The binder covered a largely hydrophobic surface of a bacterial O-acetylhomoserine aminocarboxypropyltransferase, where β-strands lie beside the target's C-terminal helix. All structures here were computed, and the effects on binding, however reasonable they seem, were predicted rather than measured.

Target sequence: MPKGQGAILTFGLKGGVEAGKKLIHSVELFSHLANVGDSKSLIIHPASTTHQQLTEEDQLAAGVTPGMIRLSIGTEAIEDILEDLGQAIGKSQE

Starting minibinder, 92 residues: PGMKFVITDDGEKYNVDIDPDDDSFEITIKNKRKTYILRGEKKKDGSWKVTETSDSPEARLLFKYAALMMFIYAAANGLPLDQVLALINALQ

Co-folded model of the target and the binder:
């Protein structure tokens, strides 16, 4: 039986695919992979990972925008989550 | 300008509407059956106070996620973060 997940949060990052890739490569606390541990926060940039084989038109038809980011929030201290996201978002918008 | 987004928690979708103002804000979180409201105001000394909140474990958790999304939006748009961090502290 699969375990229930914590909250799934989705937002759109300005700067298209390149900003999304920069964001996921700049985080330090979040994992990029859907690992077996439910305690770890996850971050996914679908356009460059799970949906990278699709054209932009087909991604949009599937509901995936270029800057779309999906988070799953684990059990880390909220202060650490905010610090990591803040620094990574900052780098993505340089 | 307000923010609208969706939180999915344990398979349930909630619509979130955040209406910030200079000295106040309101967060509305609802699905087909429930509506949760949180309001806050800036006091004369500059600190923030929650003036109204739906008080259940579910509501408190959802408001923390809403505050995280406010943080993300502010960080992504180069907006001041002090109000969002004050809200997060007030949701202790």
């Amino acid at each position: 039986m699969p375990k229930g997940q914590g909250a799934i949060l989705t937002f759109g990052l300005k700067g298209g695919v390149e900003a999304g890739k920069k964001l996921i490569h700049s985080v330090e606390l979040f994992s990029h992979l859907a690992n077996v541990g439910d305690s770890k926060s996850l971050i996914i940039h679908p356009a460059s990972t799970t949906h990278q084989q699709l054209t932009e038109e087909d991604q949009l038809a599937a509901g995936v925008t270029p800057g779309m980011i999906r988070l799953s929030i684990g059990t880390e201290a909220i202060e650490d989550i905010l610090e990591d996201l803040g620094q990574a978002i900052g780098k993505s918008q340089e | 300008p307000g923010m609208k987004f969706v939180i999915t928690d344990d398979g349930e979708k909630y619509n979130v509407d955040i209406d910030p103002d200079d000295d106040s804000f309101e967060i509305t979180i609802k699905n087909k059956r429930k509506t949760y409201i949180l309001r806050g105001e800036k006091k004369k000394d500059g600190s923030w106070k929650v003036t109204e909140t739906s008080d259940s474990p579910e509501a408190r958790l959802l408001f923390k996620y809403a505050a995280l999304m406010m943080f993300i939006y502010a960080a992504a748009n180069g907006l001041p973060l002090d109000q969002v961090l004050a809200l997060i502290n007030a949701l202790q």

At the outset, the binder's first strand paired with the target's strand through a backbone hydrogen bond between binder T8 and target I8. Its first helix lay across target A7, L9, F11 and I73 and the helical residues I81, L82, L85, G86 and I89. Mutations below always refer to the binder, and each step was compared with the working design, the highest-ranked one up to that point.

Step 1 was F71K, replacing a first-helix phenylalanine that rested against target L82 and G86. Predicted affinity fell sharply. No reliable binding pose emerged, probably because a charged lysine is a poor substitute for a flat ring over the exposed helix surface that a glycine leaves.

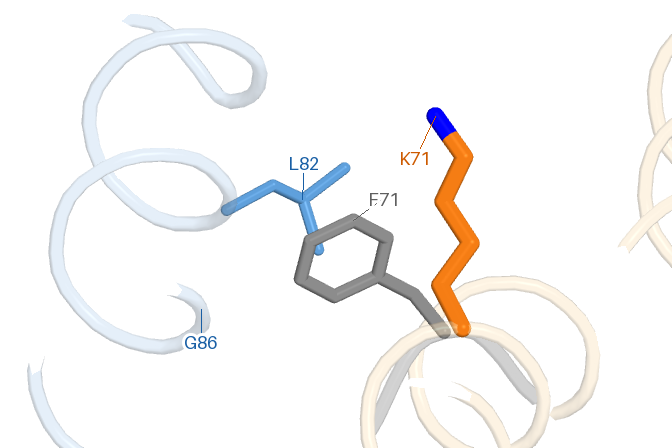
F71K beside target L82 and G86, with the old side chain in gray, the new one in orange and target residues in blue. In every panel, a dashed line is a polar contact in that particular model; the text counts only contacts that most of the models share.

Step 2 combined I7N+D9F+F71W. In the binder's first strand, I7 contacted target L9 and D9 grazed G6 and A7, while F71 covered L82 and G86. The variant came out far behind in the prediction and could not be placed confidently. Either a polar group beside L9 or an oversized ring could have been responsible, but the mutations were not separated.

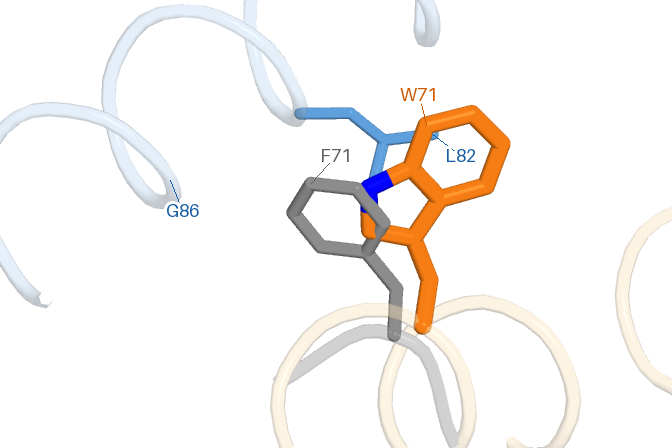
F71W with target L82 and G86.

In step 3, Y65T altered a first-helix tyrosine lying against target A7 and I73. This was a much poorer predicted binder, with no dependable pose. Threonine was probably too short to reach those residues, and its branched side chain is also less suited to a helix.

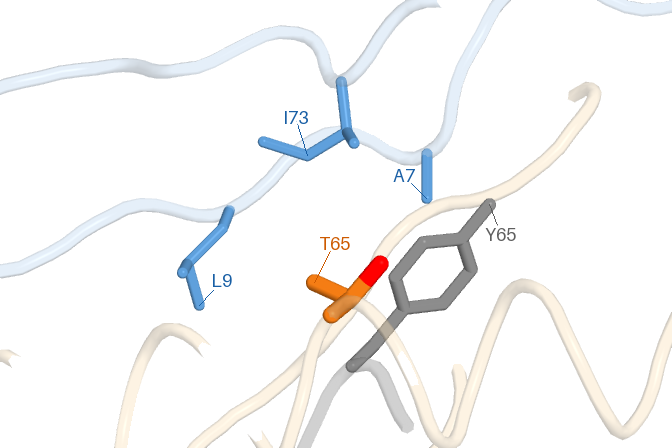
Y65T with target A7, L9 and I73.

L68W, in step 4, changed the first-helix leucine seated among target L9, I73 and I81. It ranked far lower, and its position on the target was uncertain. This hollow between strands and helix plausibly had too little room for an indole.

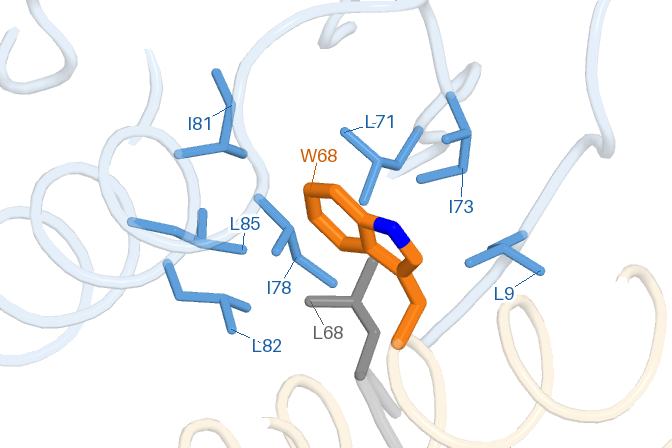
L68W amid target L9, L71, I73, I78, I81, L82 and L85.

Step 5 introduced I88D in the binder's second helix, where isoleucine touched target L82. The variant was predicted to bind much more weakly and gave no convincing complex. Aspartate likely removed a hydrophobic contact while putting a charge where it would be costly to bury.

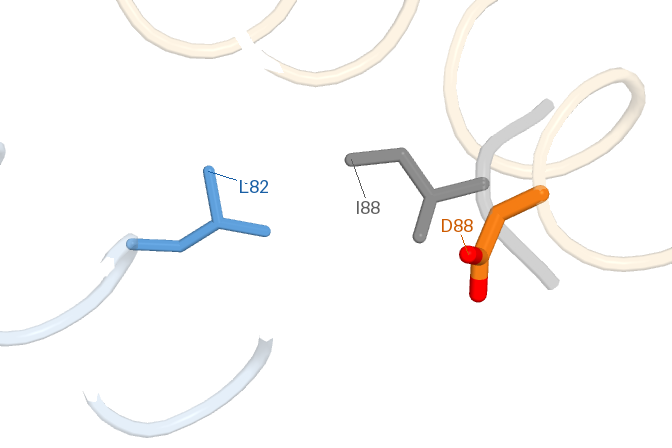
I88D next to target L82.

Step 6 made Y65F+I72N+N77W along the first helix. Y65 had contacted target A7 and I73, I72 had sat among F11, L85 and I89, and N77 had hydrogen-bonded to K14. Predicted affinity dropped steeply, and no pose could be trusted. A polar asparagine in the hydrophobic site of I72 was a reasonable suspect, although the other mutations may have contributed.

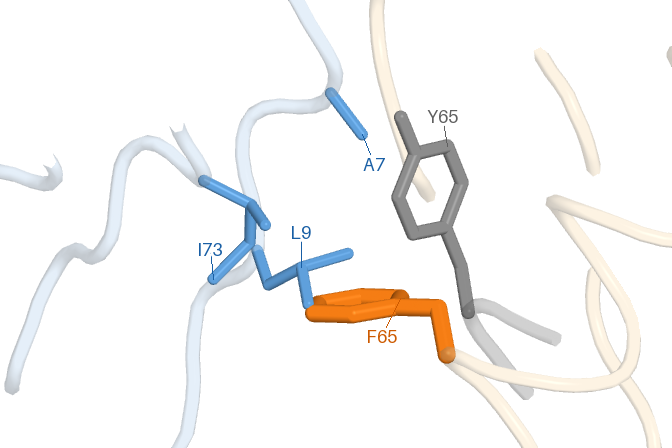
Y65F overlaid on the working design's pose, with target A7, L9 and I73.

Step 7 was A76I, at a first-helix alanine that only brushed target L13, I89 and Q93. It came out ahead in the prediction and became the working design. The isoleucine reached F11, L13 and K14, apparently filling space that alanine had left open where the target's strand runs into a loop.

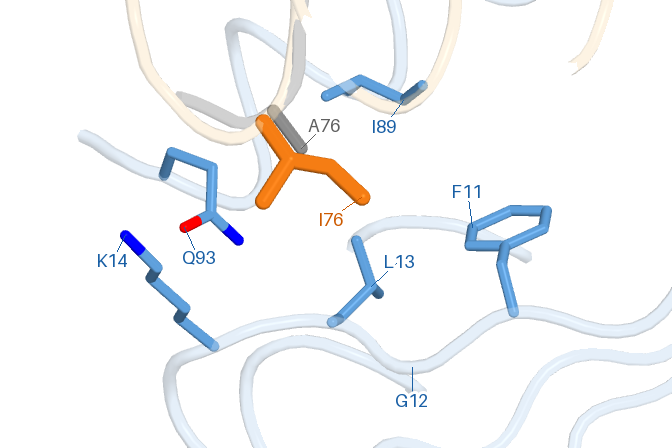
A76I with target F11, G12, L13, K14, I89 and Q93.

In step 8, D10F replaced a loop aspartate in marginal contact with target P2 and K3. The ranking was essentially unchanged, and the mutation was not kept. The ring met G4, but a contact with this probably flexible end of the target seemed to offer little.

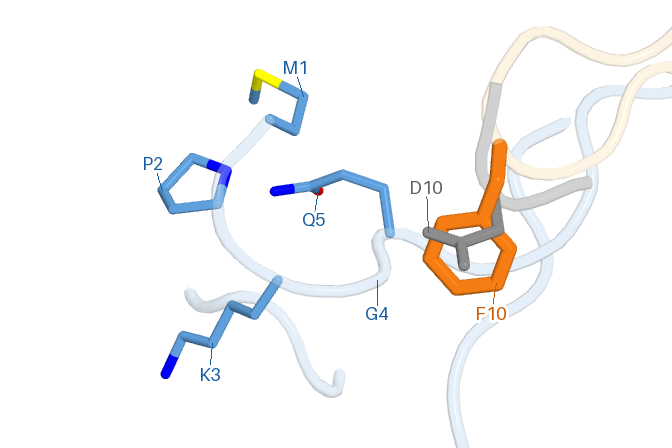
D10F near target M1, P2, K3, G4 and Q5.

Step 9 combined D10N+M69A+F71Y. D10 had skimmed target P2 and K3, first-helix M69 had leaned on L9, and F71 had covered L82 and G86. The variant ranked far lower. Y71 kept both contacts and added a hydrogen bond to the backbone of L82, whereas A69 scarcely reached L9 and N10 only grazed K3. Uncovering L9 or burying a hydroxyl may have outweighed the new bond, but neither was tested alone.

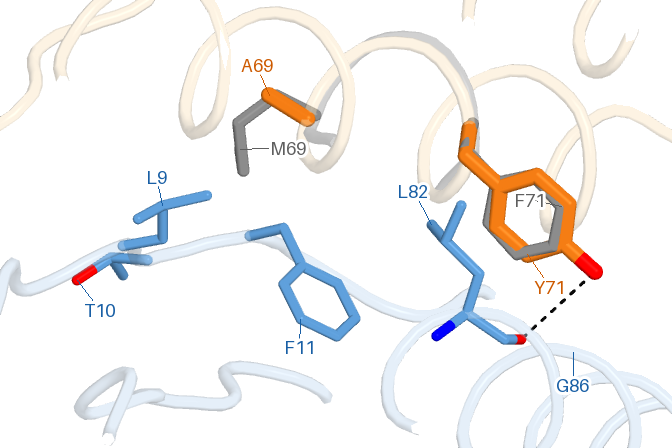
F71Y and M69A with target L9, T10, F11, L82 and G86.

Step 10 tried F71N at the ring over target L82 and G86. The result was a poorer predicted binder. Asparagine still met L82, as binder L68 now also did, but the contact with G86 was gone, suggesting that a small amide could not replace the broad nonpolar face.

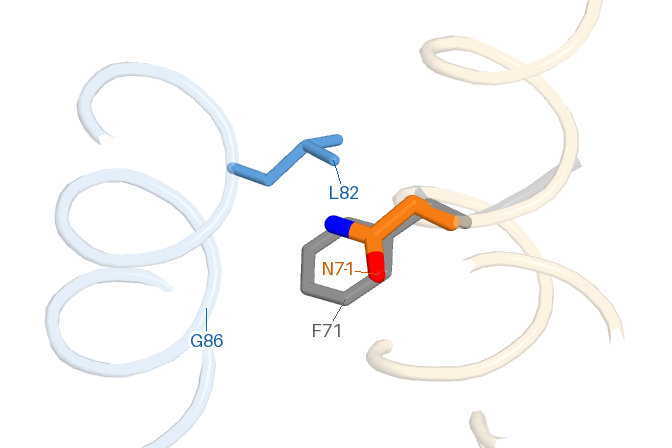
F71N with target L82 and G86.

P1S, in step 11, changed the binder's N-terminal residue, which had no lasting contact with the target. Predicted affinity rose, and the mutation joined A76I in the working design. Serine made no steady contact either, though binder T8 now nestled against target I8. The contacts did not explain how the mutation produced this gain.

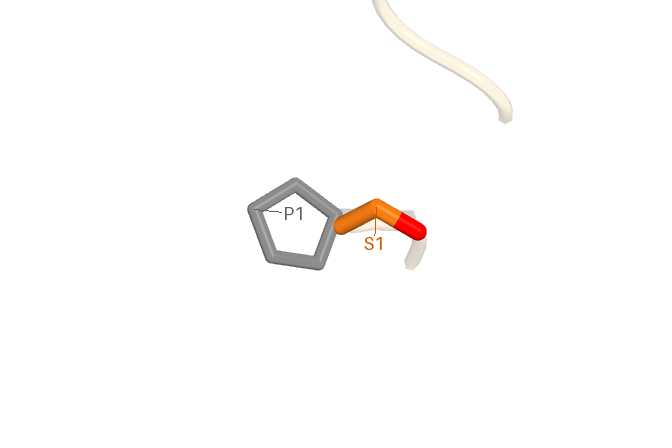
P1S, with no target residue close enough to be drawn.

Step 12 substituted leucine for the phenylalanine facing target L82 and G86 (F71L). This variant fell far behind in the prediction and had no well-defined pose. Hydrophobicity alone was apparently insufficient, perhaps because a branched side chain cannot lie flat over the glycine.

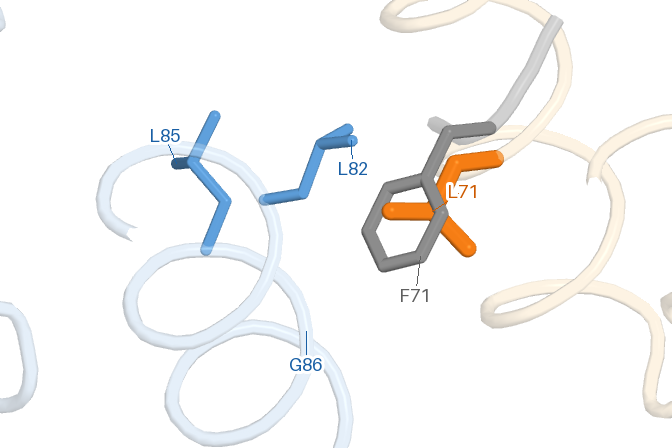
F71L with target L82, L85 and G86.

Step 13 introduced V6Q+A75Q+Q83P. First-strand V6 had lightly touched target I8, first-helix A75 had contacted I89, and second-helix Q83 had no regular partner on the target. The variant was predicted to bind more tightly, and all three mutations were carried forward. Q75 retained I89, extended over G86 and hydrogen-bonded to its backbone, while Q6 remained peripheral and P83 made no steady contact. Q75 therefore offered the most visible explanation, although its effect was not isolated.

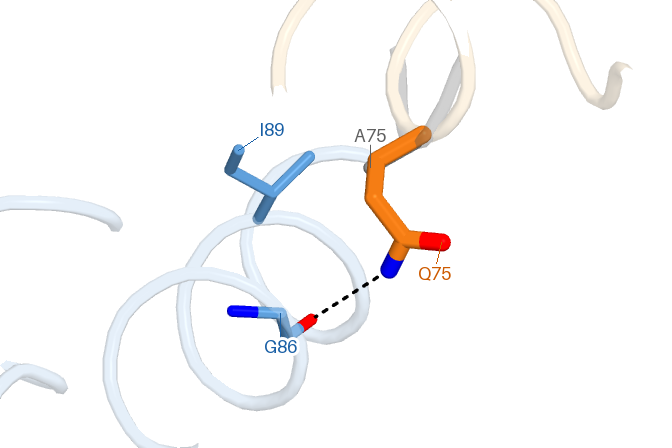
A75Q with target G86 and I89.

In step 14, I72M replaced the isoleucine enclosed by target F11, L85 and I89. It ranked much lower. Methionine kept those neighbors and also reached target L71, but binder T8 lost its side-chain contact with I8. The longer, more flexible residue may have fitted less snugly and shifted the binder.

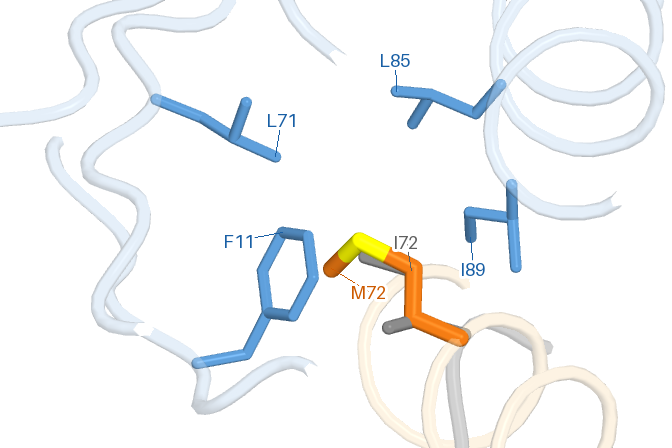
I72M among target F11, L71, L85 and I89.

Step 15 combined T8F+D9L+L68F. T8 had touched target I8 and bonded to its backbone, D9 by then rested on A7, and L68 sat among L9, I73 and I81. Predicted affinity fell markedly. F8 kept only the backbone bond, and binder L9 still met A7. F68 added target I78 to its neighbors, and Y65 gained target L9, but the Q75 hydrogen bond to G86 and the I88 contact with L82 disappeared. As with L68W, a ring may have wedged the binder away from the target's helix, though the strand mutations could share the blame.

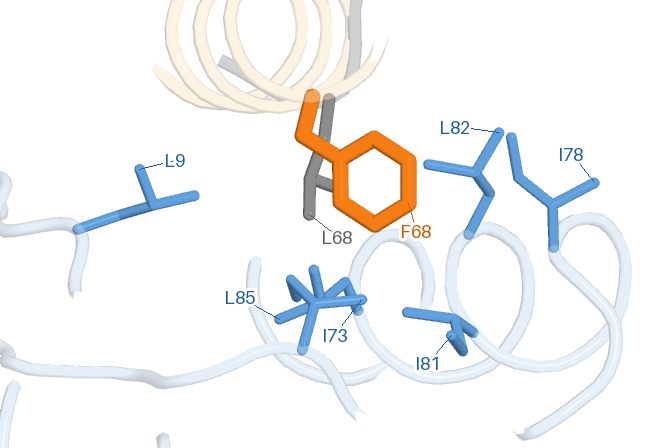
L68F amid target L9, I73, I78, I81, L82 and L85.

Step 16 made F71S at the position covering target L82 and G86. The variant was predicted to bind far more weakly. Serine hardly reached L82 and left G86 uncovered, and a new contact between binder L68 and L82 evidently did not compensate. This again suggested a need for the flat ring, although the contacts did not explain why asparagine had been less damaging than leucine.

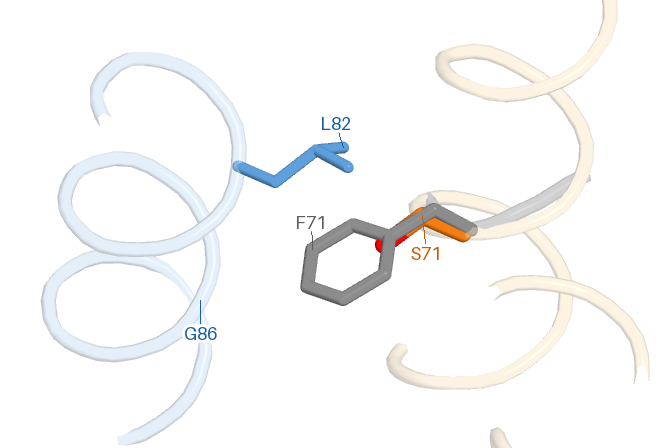
F71S with target L82 and G86.

The best design overall came from step 13 and carried P1S+V6Q+A75Q+A76I+Q83P. It ranked far above the starting design, and its interface was predicted with confidence. That interface also included binder K64 against target I78 and a hydrogen bond from binder Q92 to target E79.

Final sequence: SGMKFQITDDGEKYNVDIDPDDDSFEITIKNKRKTYILRGEKKKDGSWKVTETSDSPEARLLFKYAALMMFIYAQINGLPLDPVLALINALQ

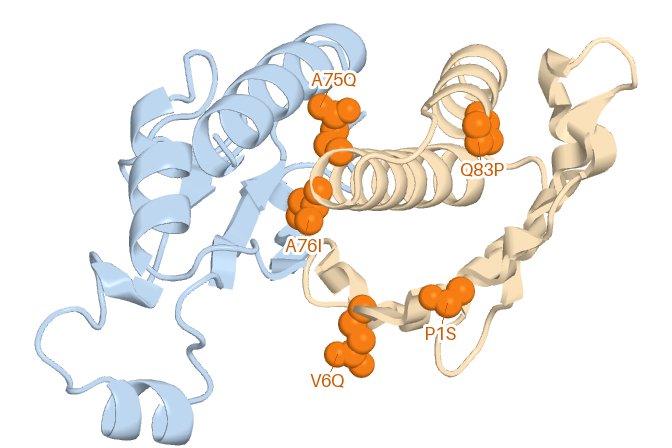
The final complex, with the target in pale blue, the binder in pale orange and side chains that differ from the start as orange spheres.

Overall, the predictions favored a binder that paired its backbone with target I8 and laid a helix of closely fitted side chains across the hydrophobic surface. They preferred phenylalanine at binder position 71 over target L82 and G86, tyrosine at 65 against A7 and I73, leucine at 68 among L9, I73 and I81, and isoleucines at 72 beside F11, L85 and I89 and at 88 against L82. I7 and M69 covered target L9, though neither was tested alone. At the rim, the favored design had an isoleucine at 76 reaching F11, L13 and K14, with polar Q75 and N77 hydrogen-bonded to G86 and K14. The predictions disfavored charged or small polar residues at the central hydrophobic positions, leucine at 71, and larger or longer side chains at 68 and 72, even when these touched more of the target.